# Mutating a nanobody against a STAS domain protein

The target is a STAS domain-containing protein from Anaerolineae.

Target sequence: MGFEVNWLIPERVIGIEASGTITEADLMWLNDVLYDSMEEQSLHIVYDASAVQKPFLDLERRAQLLPALTDERMGWMVIVNTVSPVLHFLTTSFASKIKRPIAGATNIEEAMATLSHLDATLATSIEDIA

Starting nanobody, numbered sequentially along the chain: QVQLQESGGGLVQAGGSLRLSCAASRSLPDDTDMNWYRQPPGMQRELVATILSDDDTIYADSVKGRFTISRDRARNTVYLQMNSLKPEDTGVYYCNAFREYPDGSGYDNYWGQGTQVTVSS

All structures and binding changes here are computed predictions, unconfirmed by measurement.

## Step 1: D54S, F98Y and Y107R

Predicted affinity for this triple variant drops sharply. In the starting binder, Asp54 forms a salt bridge with target Lys54, Phe98 lies against target Val83, Ser84 and Pro85, and Tyr107 rests on target Val83. The variant cannot be placed reliably, so the lost charge pair is only one possible cause. The start remains the working design.

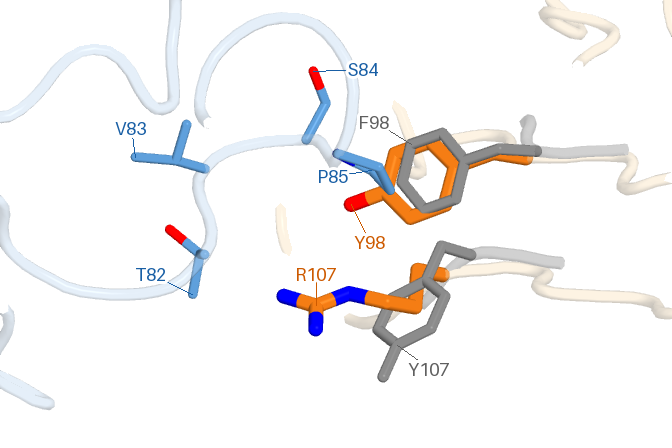
F98Y and Y107R near target Val83, Ser84 and Pro85, with old side chains gray, new ones orange and target residues blue. In every panel, a dashed line is a polar contact in that particular model; the text follows the consensus of the predictions, so the two can differ.

## Step 2: L52W and F98M

For binding, L52W with F98M is predicted to be strongly detrimental. Binder Leu52, in CDR2, normally nestles against target Leu57 and Val86. Tryptophan may be too bulky there, but the variant's placement is uncertain and Met98 could share the blame.

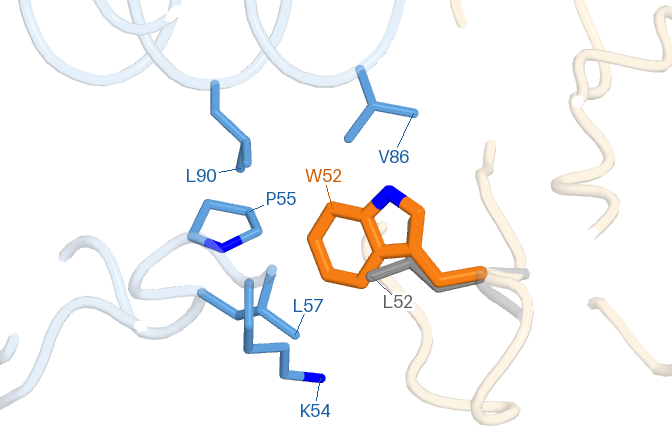
L52W, laid onto the earlier pose, near target Lys54, Leu57 and Val86.

## Step 3: Y59L and F98R

After Y59L and F98R, the binder is expected to bind more loosely. Binder Tyr59 only grazes target Phe89, whereas Phe98 covers a largely nonpolar patch that may not welcome a charge. No dependable model of the new complex emerges to check this.

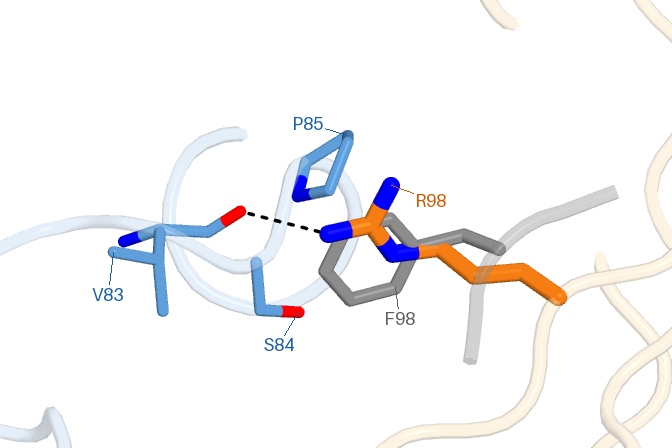
F98R beside target Val83, Ser84 and Pro85.

## Step 4: L52E, I58F and E100D

Predicted affinity for this variant falls steeply. Binder Leu52 and Ile58 together cover target Leu57, Val86, Phe89 and Leu90, while Glu100 skims target Ser50 and Val83. The new contacts are unresolved, but a carboxylate and a large ring could both fit that hydrophobic surface poorly.

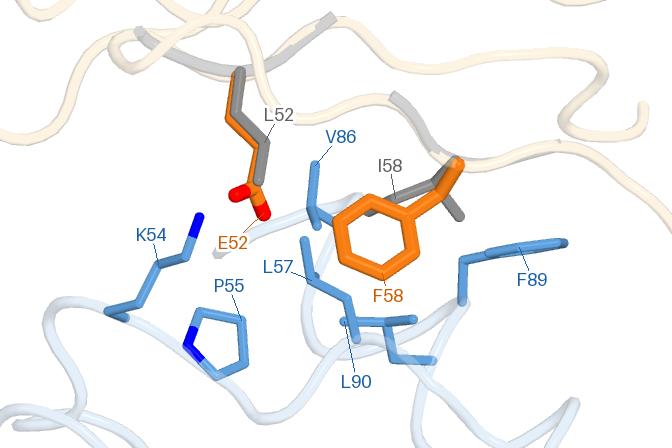
I58F and L52E, laid onto the earlier pose, near target Leu57, Val86, Phe89 and Leu90.

## Step 5: D33N, F98L and Y107F

Together, these mutations are highly detrimental to modelled binding. Binder Asp33 originally brushes target Val86, and Phe98 and Tyr107 both lean on target Val83. The substitutions are chemically mild, and with no trustworthy placement, the contacts do not explain the loss.

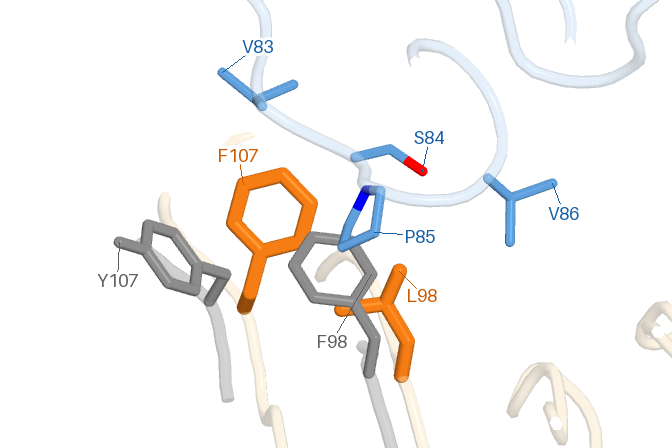
F98L and Y107F near target Val83 through Val86.

## Step 6: D56E and E100M

After D56E and E100M, the binder is predicted to bind about as before. Binder Glu56 keeps the salt bridge to target Lys54 and the contact with Leu57, suggesting that either acid can serve. Binder Met100 stays peripheral, and Tyr37 picks up target Pro85. Neither mutation is kept.

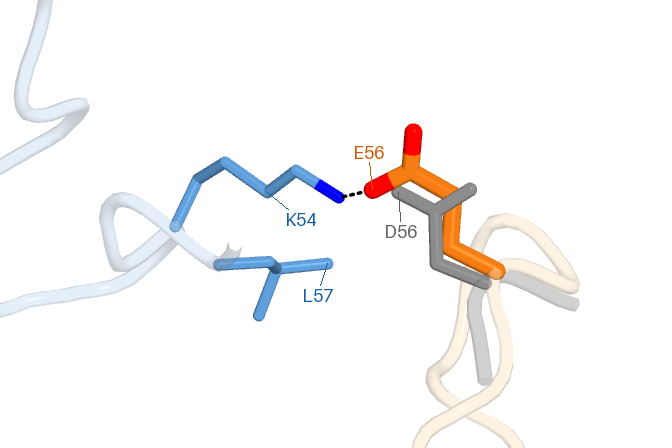
D56E beside target Lys54 and Leu57.

## Step 7: L52D, E100L and P102G

Computed affinity for this variant goes down. Binder Glu100 and Pro102 have little or no steady contact to lose, while Leu52 sits on target Leu57 and Val86. An acid on that greasy surface is a plausible cost, though the variant's binding geometry is unclear.

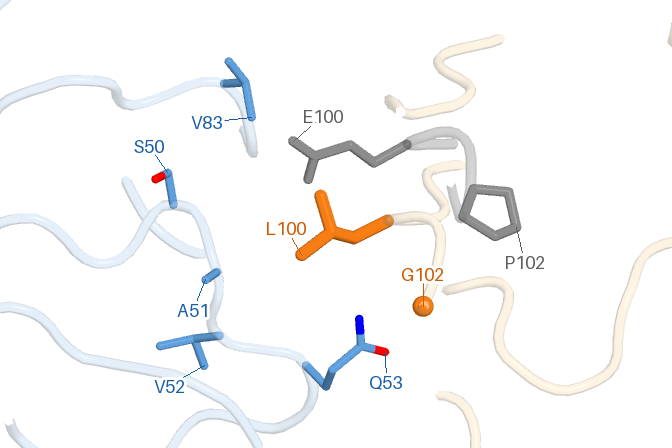
E100L and P102G near target Ser50, Gln53 and Val83.

## Step 8: N96R and F98L

The pairing of N96R and F98L is predicted to hurt binding badly. Binder Asn96 lightly touches target Pro85, which Phe98 also contacts. A long, charged arginine might crowd this spot, but no reliable complex separates the two effects.

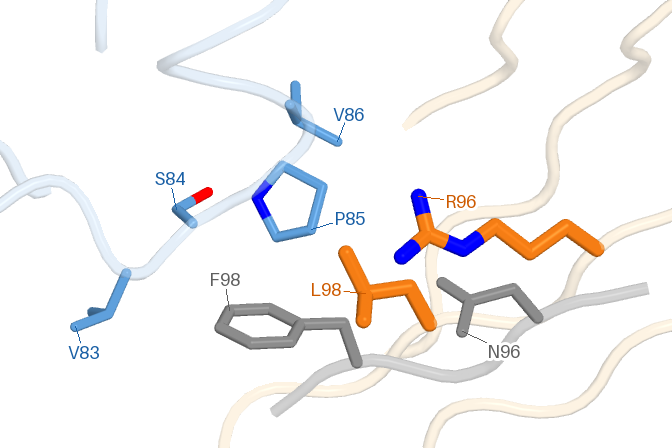
F98L and N96R near target Val83 through Val86.

## Step 9: D33G, Y59K and Y107L

With these mutations, the binder is expected to hold far more loosely. Binder Tyr107, against target Val83, has the only substantial contact among the three original residues. Losing its ring may matter, as may extra flexibility from Gly33, but the new arrangement is uncertain.

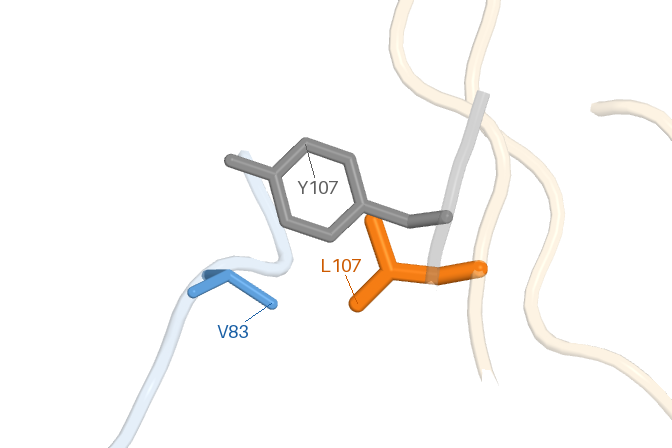
Y107L beside target Val83.

## Step 10: D56E, N96H and F98D

Predicted affinity for this variant plunges. It finds no convincing position on the target. Since D56E is tolerated in step 6, suspicion falls on the other two mutations, particularly the acid replacing a ring beside target Val83 and Pro85. The working design is still the start.

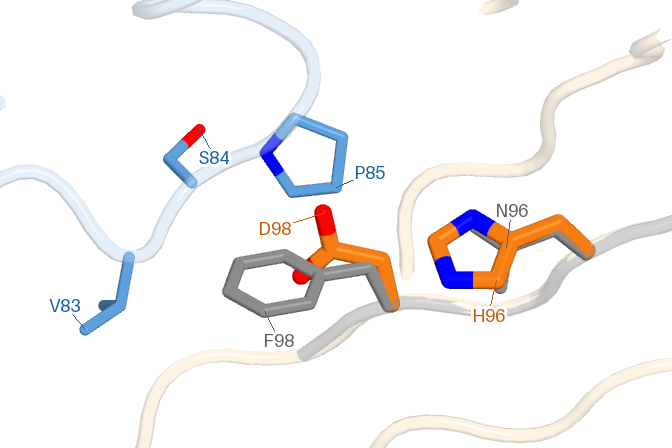
F98D and N96H, laid onto the earlier pose, near target Val83, Ser84 and Pro85.

## Step 11: T50I and I58V

For predicted binding, T50I with I58V is beneficial. Binder Ile50 meets target Val86 as threonine did, and its wholly nonpolar side chain plausibly suits that neighbor better. The smaller Val58 keeps target Leu57 and Phe89 but loses Leu90. Neither mutation is tested alone, and both enter the working design.

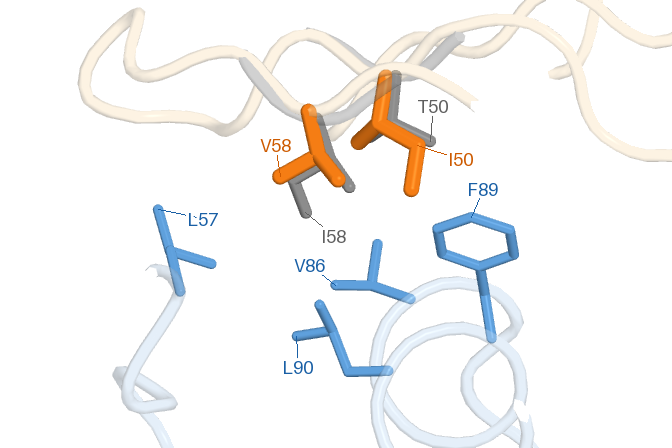
I58V and T50I near target Leu57, Val86, Phe89 and Leu90.

## Step 12: D55G and R99Y

After D55G and R99Y, modelled binding is much the same. Neither binder position touches the target consistently, before or after, which fits the neutral result. The pair is set aside.

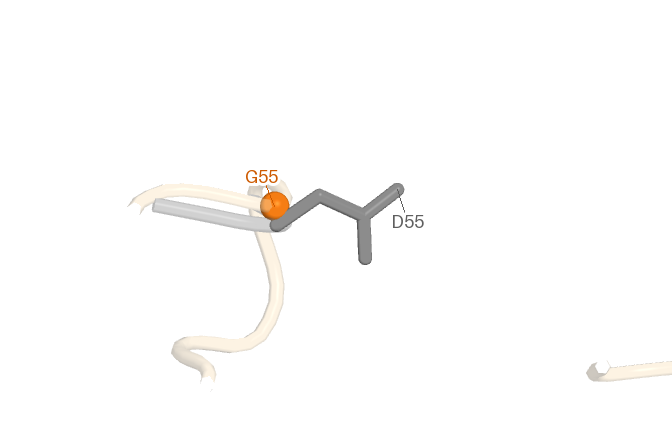
D55G, with no target residue close enough to draw.

## Step 13: R99Y and N109D

Predicted affinity for this double variant stays about level. Again, neither the old nor the new side chains engage the target steadily. Binder Val58 reaches target Leu90 without evident benefit, and the working design is unchanged.

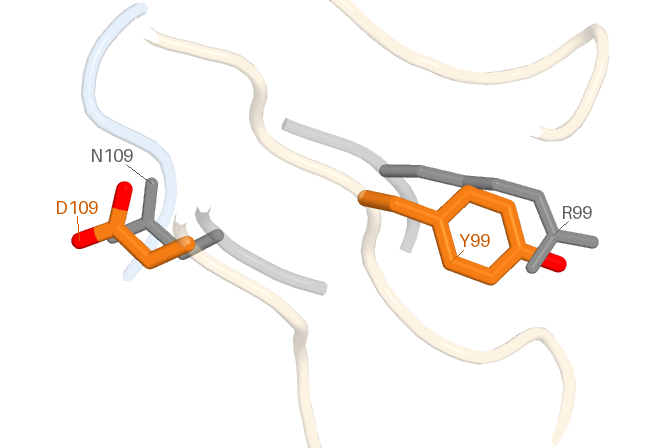
N109D and R99Y, with no target residue close enough to draw.

## Step 14: D55G, F98L and N109D

This combination is predicted to be strongly beneficial for binding. Binder Leu98 keeps only target Pro85 from phenylalanine's former contacts, and positions 55 and 109 still have no steady partner. The gains appear elsewhere on the binder: Val58 meets target Leu90, Asp61 forms a salt bridge with target Lys97, and Glu100 hydrogen-bonds to target Ser84.

A smaller residue at 98 may let the binder settle differently. Yet F98L also appears in the losses of steps 5 and 8, with other partners and without Ile50 and Val58, so the credit belongs to the combination. All three mutations join the working design.

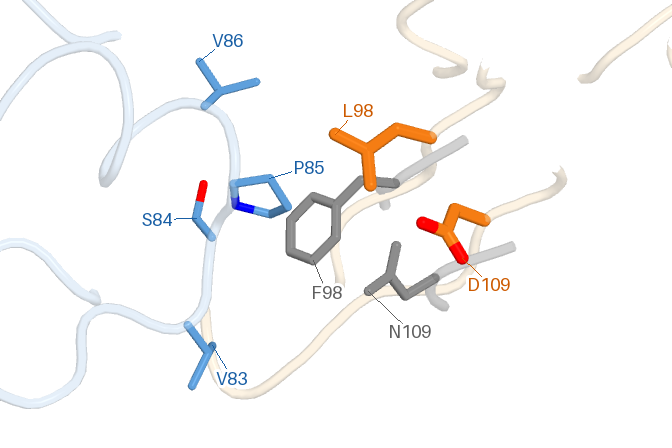
F98L and N109D, with target Val83 through Val86.

## Step 15: V58I and G104Y

After V58I and G104Y, the binder is expected to bind much more loosely. Binder Val58 fits against target Leu57, Phe89 and Leu90, while Gly104 just reaches target Ser50 and Val83. Isoleucine is accommodated at 58 in the start, so it may now be crowded, or tyrosine may distort CDR3. The variant's placement is too uncertain to tell, and both mutations are dropped.

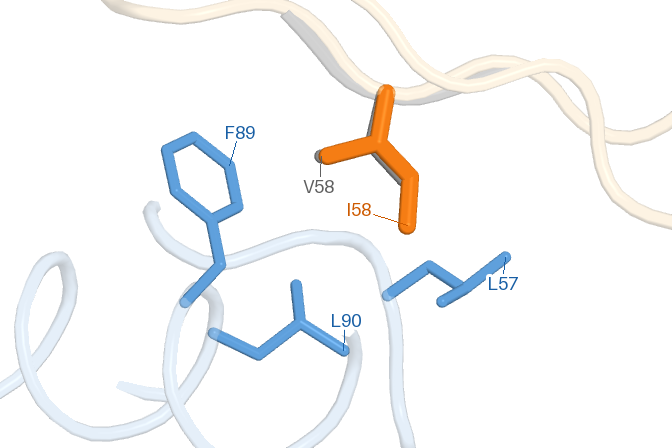
V58I, laid onto the earlier pose, near target Leu57, Phe89 and Leu90.

## What this target wants

The best design comes from step 14 and carries T50I, D55G, I58V, F98L and N109D. It is predicted to bind far better than the start, with moderate confidence in the modelled interface.

Final sequence: QVQLQESGGGLVQAGGSLRLSCAASRSLPDDTDMNWYRQPPGMQRELVAIILSDGDTVYADSVKGRFTISRDRARNTVYLQMNSLKPEDTGVYYCNALREYPDGSGYDDYWGQGTQVTVSS

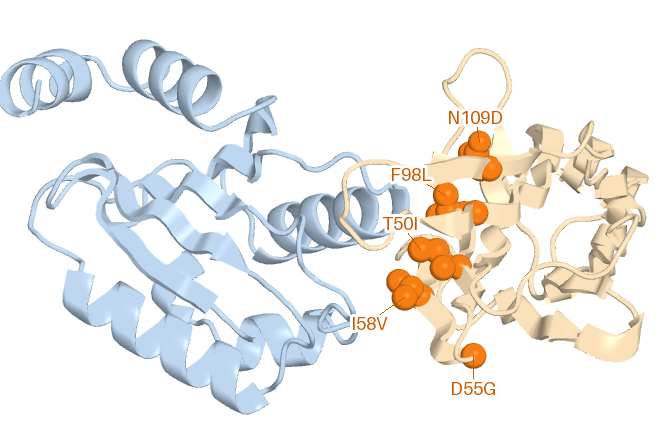
The final complex, with the target pale blue, the binder pale orange and side chains that differ from the start as orange spheres.

The predictions favor aliphatic side chains over target Leu57, Val86, Phe89 and Leu90. Binder Ile50, Leu52 and Val58 supply them, supported by framework Leu47 and Ala60. Around this core they favor acids: binder Asp54 and Asp56 for target Lys54, Asp61 for target Lys97, and Glu100 for target Ser84. Against target Pro85 they favor binder Tyr107 and a hydrophobic residue at 98, with leucine's value depending on the surrounding sequence.

The warnings are tentative, because every mutation comes with others. The predictions disfavor variants with an acid or tryptophan at binder position 52, a charge at 98, a larger residue at 96 or 104, a ring at 58, or a replacement for Asp54 or Tyr107.